# Reshaping a minibinder against cytidylate kinase

A tyrosine, with its broad ring and hydrogen-bonding tip, sits beside a patch of hydrophobic side chains on cytidylate kinase from *Staphylothermus marinus*. That mostly helical surface is the target of a 63-residue minibinder. All structures and binding effects here are computed, and none has been tested experimentally.

Target sequence: MVVIVISGPPGGGKTTQARRVAEYFSLRYYSAGMIFREIARSRGLSLEELSIIAANDPSIDIEIDKRTYEEALKGNVVLDGHLTAWIVSNIADIKIYVTAPLHIRIKRIAERDNIDLNKAMHETIIREYVQKKRFMEYYGIDIDDLSIFDLVINTEKLSVEKTFNIIREFIEKFLKE

Starting binder: NEEFFEQFLKLMERVPNYFDDEKLIAFFMELFIENPEEVLEEFSSMTPEEVLERVKELYKAAQ

Structure prediction before any mutation:
Amino acid sequence: MVVIVISGPPGGGKTTQARRVAEYFSLRYYSAGMIFREIARSRGLSLEELSIIAANDPSIDIEIDKRTYEEALKGNVVLDGHLTAWIVSNIADIKIYVTAPLHIRIKRIAERDNIDLNKAMHETIIREYVQKKRFMEYYGIDIDDLSIFDLVINTEKLSVEKTFNIIREFIEKFLKE
Amino acid sequence: NEEFFEQFLKLMERVPNYFDDEKLIAFFMELFIENPEEVLEEFSSMTPEEVLERVKELYKAAQ
């Protein structure tokens, strides 16, 4: 009945690690995007229709958080989401934060999305500022306070493989005890 | 210049916590884009509070 949450900002490397952890430990894998798609399907809506509703109705974000919590309660799962660890902090067994310095993350995002660095900088900084303000307004949570996490990894100087080996060993030791 | 970009983003990582208006953040990024060396020379030694006050001054002057 293990619940592992891998959170962190865009471009930090969390999704790559979450998928590998889920595969290695034979756990279910869920991301915020997968939950959004499940909500759309359960309501008989297209993703576009749900996105339009969500832009104007905070109840969609609340439902995403409720569905995320429900997936955590089922157990045997790796949850992947920037802010997910705070939503499920009281029931998650292991909370891991995967990050990198802003300049590294912006370079990674620019390459991933094939956009220029100034555009990636502008979009990323504004989006993260808005998300931080909204998370404080909705939940009273300061997302710069990482005290809930059992492990925080800066991926700037680590390969994907080295990062995975560190996370895997941490999880293995945590579960053995 | 990639080095200028890195230095600015290290600065930005500290400063947004003090901004209460996303227009100021956007304005500061545009200042850097247009004048990278000048922005780094003026702002790199400032505290976050000093950066915020200076950006507010420049923003008001540009209105």

The binder's first two helices lie against the patch, and the loop between them hydrogen-bonds through its backbone to the target's tyrosine, Y129. Each candidate makes replacements in the template, meaning the best design so far.

## E2Y and D21S

Binder E2 forms a salt bridge with target K107, while the backbone of loop residue D21 bonds to target Y129. Is this candidate likely to gain or lose affinity?

Probably neither, so the template stays. The new tyrosine rests against target K107 and L117, perhaps offsetting the lost salt bridge, and serine keeps the backbone bond.

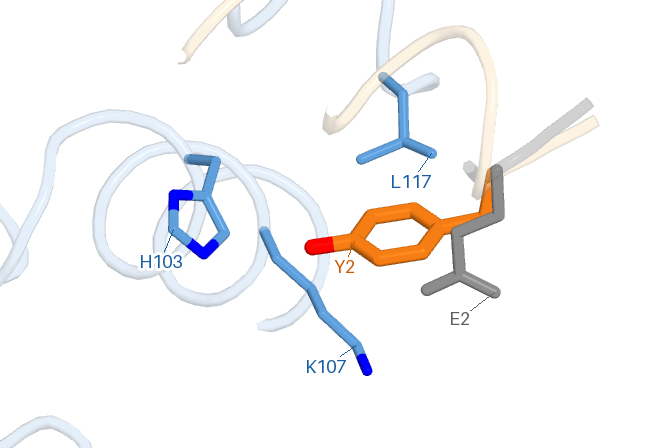
E2Y near target H103, K107 and L117, with the old side chain gray, the new one orange and target residues blue. Only one of the repeated predictions is pictured each time, with dashes for its possible hydrogen bonds; the text goes by what most predictions agree on, which may be fewer bonds.

## E13I

In the binder's first helix, E13 touches target L102 and hydrogen-bonds to its backbone. Is there any binding penalty from isoleucine?

Yes, a penalty is predicted. Isoleucine still touches L102 but cannot make that bond, a likely cause. Binder E6 also loses its bond to target H103.

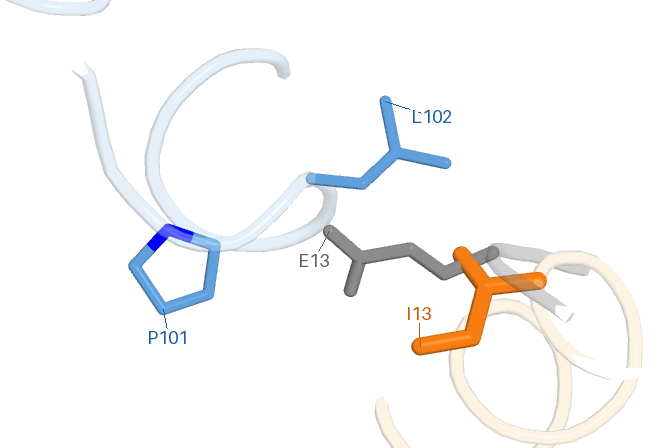
E13I beside target P101 and L102.

## F5L and E22W

First-helix F5 lies against target I106, L117 and M121, and second-helix E22 meets target Y129. What do these replacements do to the interaction?

Nothing notable, by prediction. Leucine keeps only L117, while tryptophan adds target I52 and I126, so losses and gains may cancel. Neither is kept.

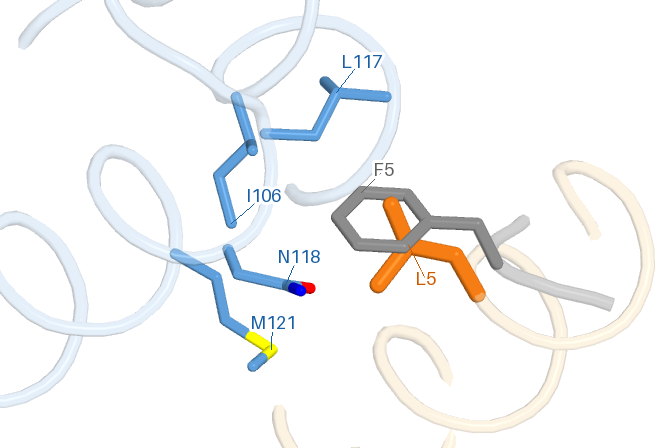
F5L among target I106, L117, N118 and M121.

## M29I

From the binder's second helix, M29 reaches target M121, H122, I125 and I126. How should isoleucine compare with the template?

Binding is likely comparable, and the template stands. The shorter side chain retains H122 and I125, while binder F32 picks up M121, possibly compensating.

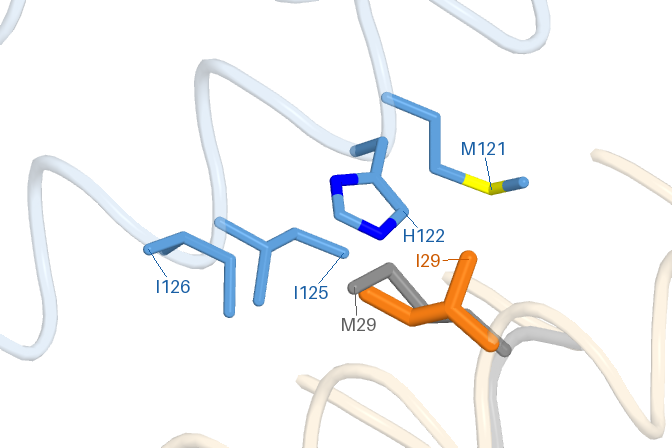
M29I facing target M121, H122, I125 and I126.

## L9S

First-helix L9 nestles against target H103, I106 and M121. Does binding go down with serine?

No, predicted binding goes up, and this candidate becomes the template. Serine touches target L102 and H103, binder F5 gains H103, and binder F32 gains target M121, although binder E6 loses its hydrogen bond. A small residue may let its neighbors settle closer.

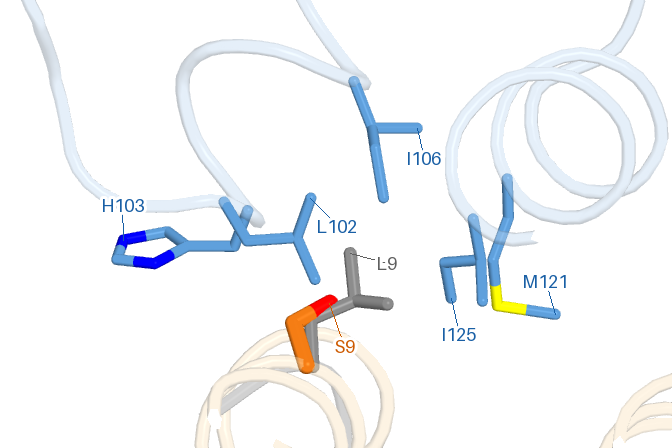
L9S with target L102, H103, I106 and M121.

## F5T and D21F

Binder F5 now spans target H103, I106, K107, L117 and M121, and binder D21 keeps its backbone bond to target Y129. Is affinity likely to rise or fall?

It is predicted to fall sharply, with no reliable placement of the binder. Losing the broad hydrophobic ring is a plausible cause, but the loop replacement may contribute.

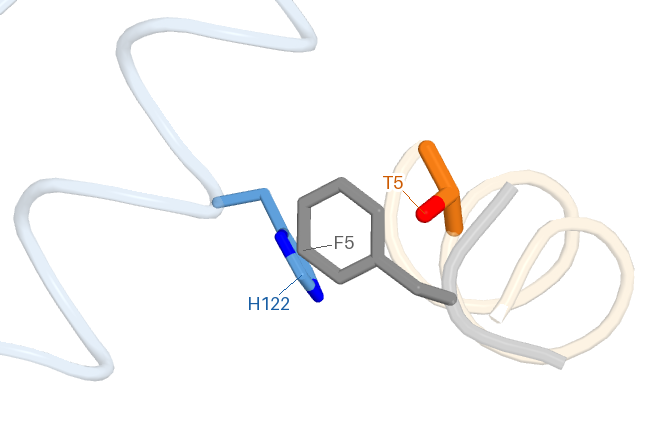
F5T near target H122, with the old binder laid onto the new pose.

## M12T and F32M

First-helix M12 touches target I125, and second-helix F32 touches target M121. Do these replacements carry a binding cost?

Yes, a large predicted one, and the bound arrangement becomes uncertain. Both may thin the hydrophobic cover over the patch, though their effects cannot be separated.

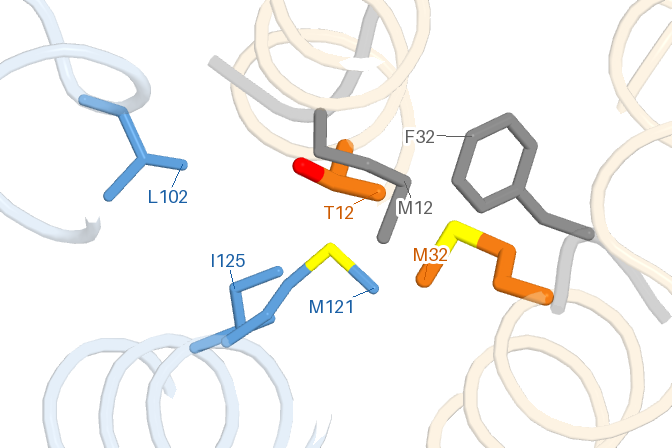
M12T and F32M around target L102, M121 and I125.

## S9L and I25V

Binder S9 sits by target L102 and H103, while second-helix I25 leans on target I126 and Y129. What happens to the interaction?

It loosens greatly in the model. Leucine regains target I106 and M121 and valine keeps both partners, but binder E13 and D21 lose their hydrogen bonds. Bulk at position 9 may push the binder out of alignment despite the added contacts.

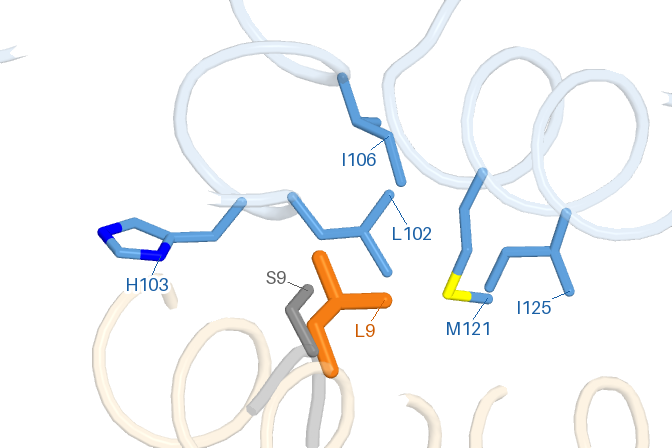
S9L with target L102, H103, I106 and M121.

## N17G and I25V

Late in the first helix, binder N17 hydrogen-bonds to target K132 and D144. Binder I25 contacts target I126 and Y129. What is expected relative to the template?

Binding is likely much impaired. Glycine makes no lasting contact, valine keeps the same partners, and binder F5 slips off target H103 and I106. The missing asparagine bonds are a reasonable suspect, though this pair cannot prove it.

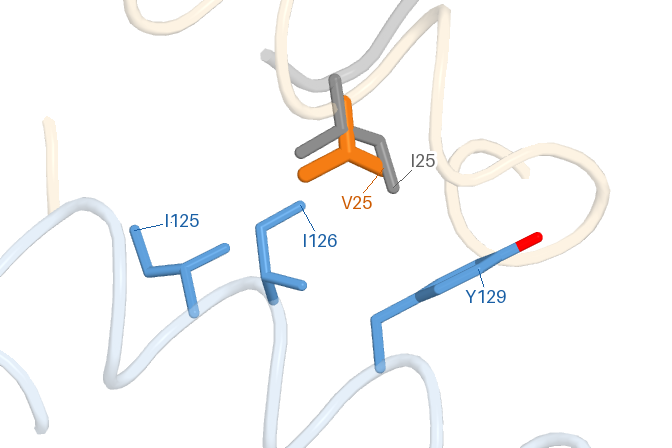
I25V beside target I125, I126 and Y129.

## D21S and M29I

Binder D21 holds target Y129 through its backbone, and binder M29 covers target M121, H122, I125 and I126. Does binding drop after these replacements?

No, it is predicted to rise, and both enter the template. Serine preserves the bond, isoleucine gives up only M121, and binder E22 and E30 gain target I126 and H122, respectively. Both replacements appeared in neutral candidates earlier, so the benefit may depend on their pairing or on S9.

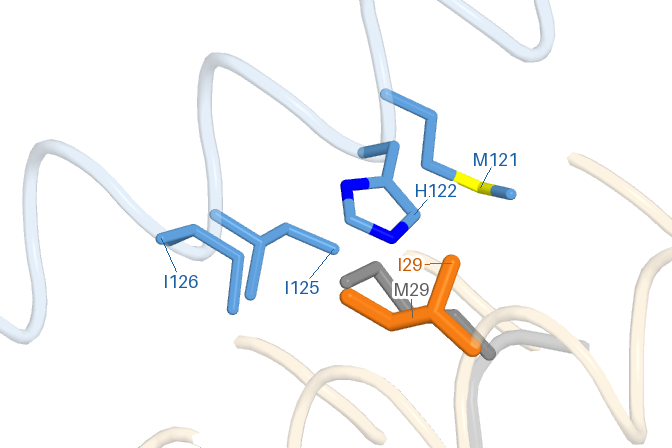
M29I against target M121, H122, I125 and I126.

## E22P

Binder E22 now lies along target I126, Y129 and V130. Should proline gain or lose affinity?

It likely loses affinity. Proline retains only Y129, and binder E30 leaves target H122. The compact ring probably lacks the reach of glutamate or the tryptophan tried earlier.

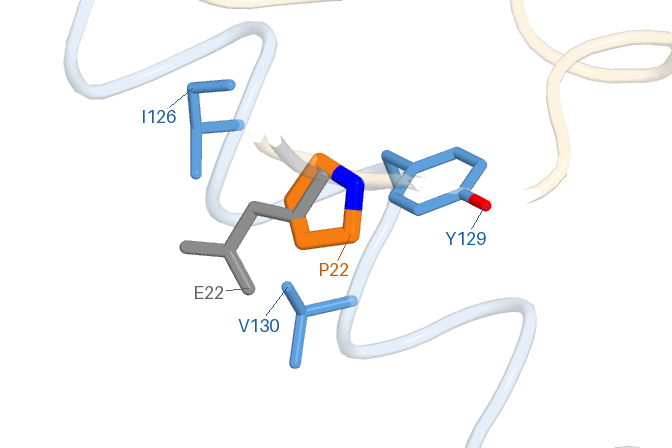
E22P next to target I126, Y129 and V130.

## F5Y and M12Y

Binder F5 contacts target H103, I106, K107, L117 and M121, while binder M12 meets target I125. Is there a penalty for two tyrosines?

Yes, modeled binding weakens. Y5 hydrogen-bonds to target N118 but abandons H103, I106 and K107, and Y12 still touches I125. The added hydroxyl or the extra bulk may shift the binder, since its loop and second helix also change contacts.

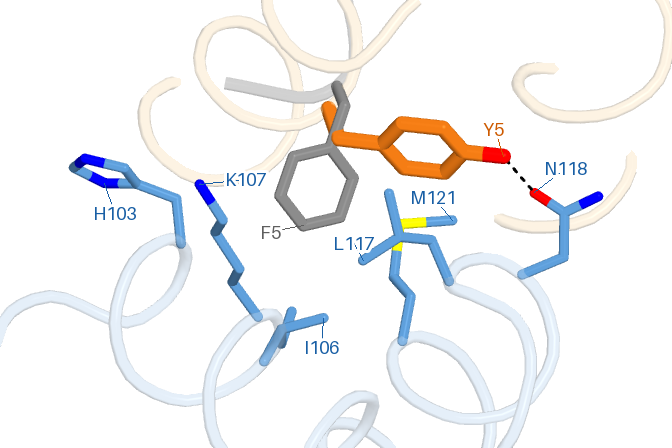
F5Y among target H103, I106, K107, L117, N118 and M121.

## N17Y and S21M

In this template, binder N17 bonds to target K132, and the backbone of binder S21 bonds to target Y129. How does the interaction respond?

It is predicted to loosen severely, leaving no trustworthy pose. Tyrosine may be too large to reproduce asparagine's bonding, although methionine's share is unknown.

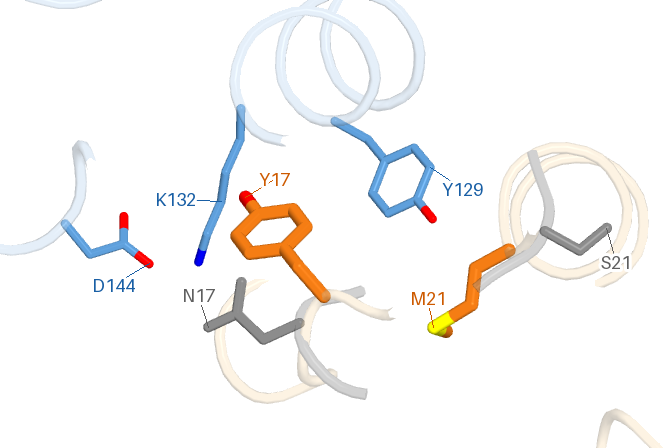
N17Y and S21M near target Y129, K132 and D144.

## S9W and E13I

Binder S9 touches target H103, and binder E13 bonds to the backbone of target L102. How should this candidate compare with the template?

It likely binds far worse, and no dependable complex emerges. E13I was already unfavorable alone, and tryptophan probably adds crowding at position 9.

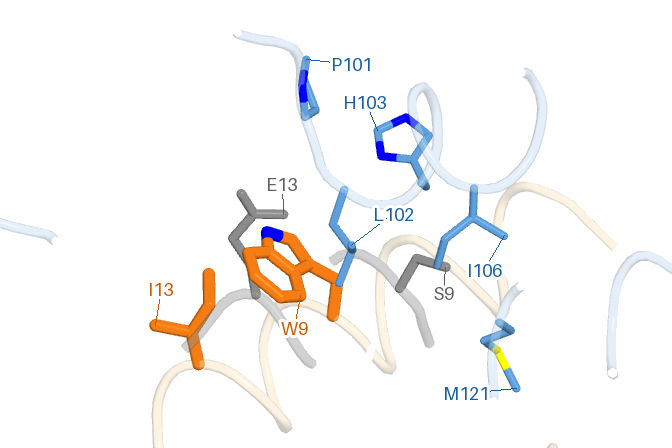
S9W and E13I by target P101, L102, H103, I106 and M121.

## E6V and I25V

First-helix E6 rests on target H103, no longer hydrogen-bonded to it, and binder I25 meets target I126 and Y129. Does binding decline with two valines?

No, predicted binding improves slightly, and both are kept. Their partners are unchanged, so the contacts do not explain the gain. It does suggest that I25V was not the main problem in its earlier pairings.

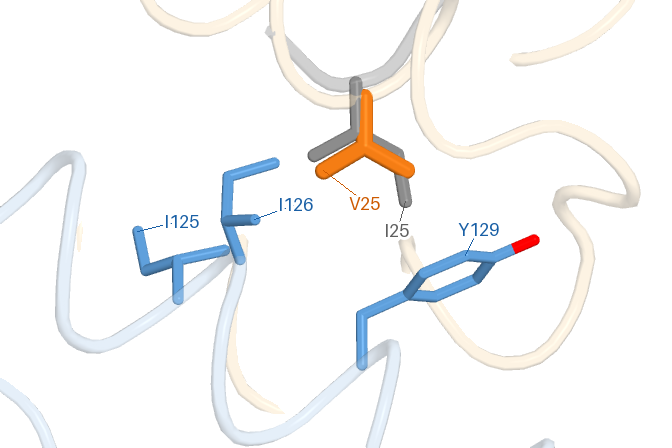
I25V alongside target I125, I126 and Y129.

## What this target wants from a binder

The best design overall carries E6V, L9S, D21S, I25V and M29I, and is predicted to bind far better than the starting binder.

Final binder: NEEFFVQFSKLMERVPNYFDSEKLVAFFIELFIENPEEVLEEFSSMTPEEVLERVKELYKAAQ

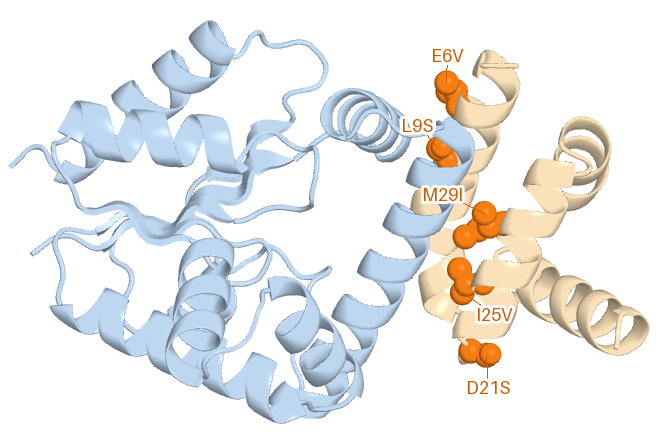
The final complex, with the target pale blue, the binder pale orange and side chains that differ from the start as orange spheres.

The predictions favor hydrophobic cover over target L117, M121, I125 and I126. The binder supplies it with aromatic F5, F8 and F32, flexible M12, and branched V25, I29 and I33. Position 9 does best small, as serine, while position 22 appears to need enough length to reach along the target helix.

Around that core, the models favor polar anchors: binder E13 for the backbone of target L102, and binder N17 for target K132 and D144. The loop holds target Y129 through its backbone, with either serine or aspartate at position 21.

The predictions argue against isoleucine at 13 and proline at 22. With less certainty, because the replacements came in pairs, they also discourage very bulky residues at 9, threonine or tyrosine at 5 and 12, and giving up the asparagine at 17.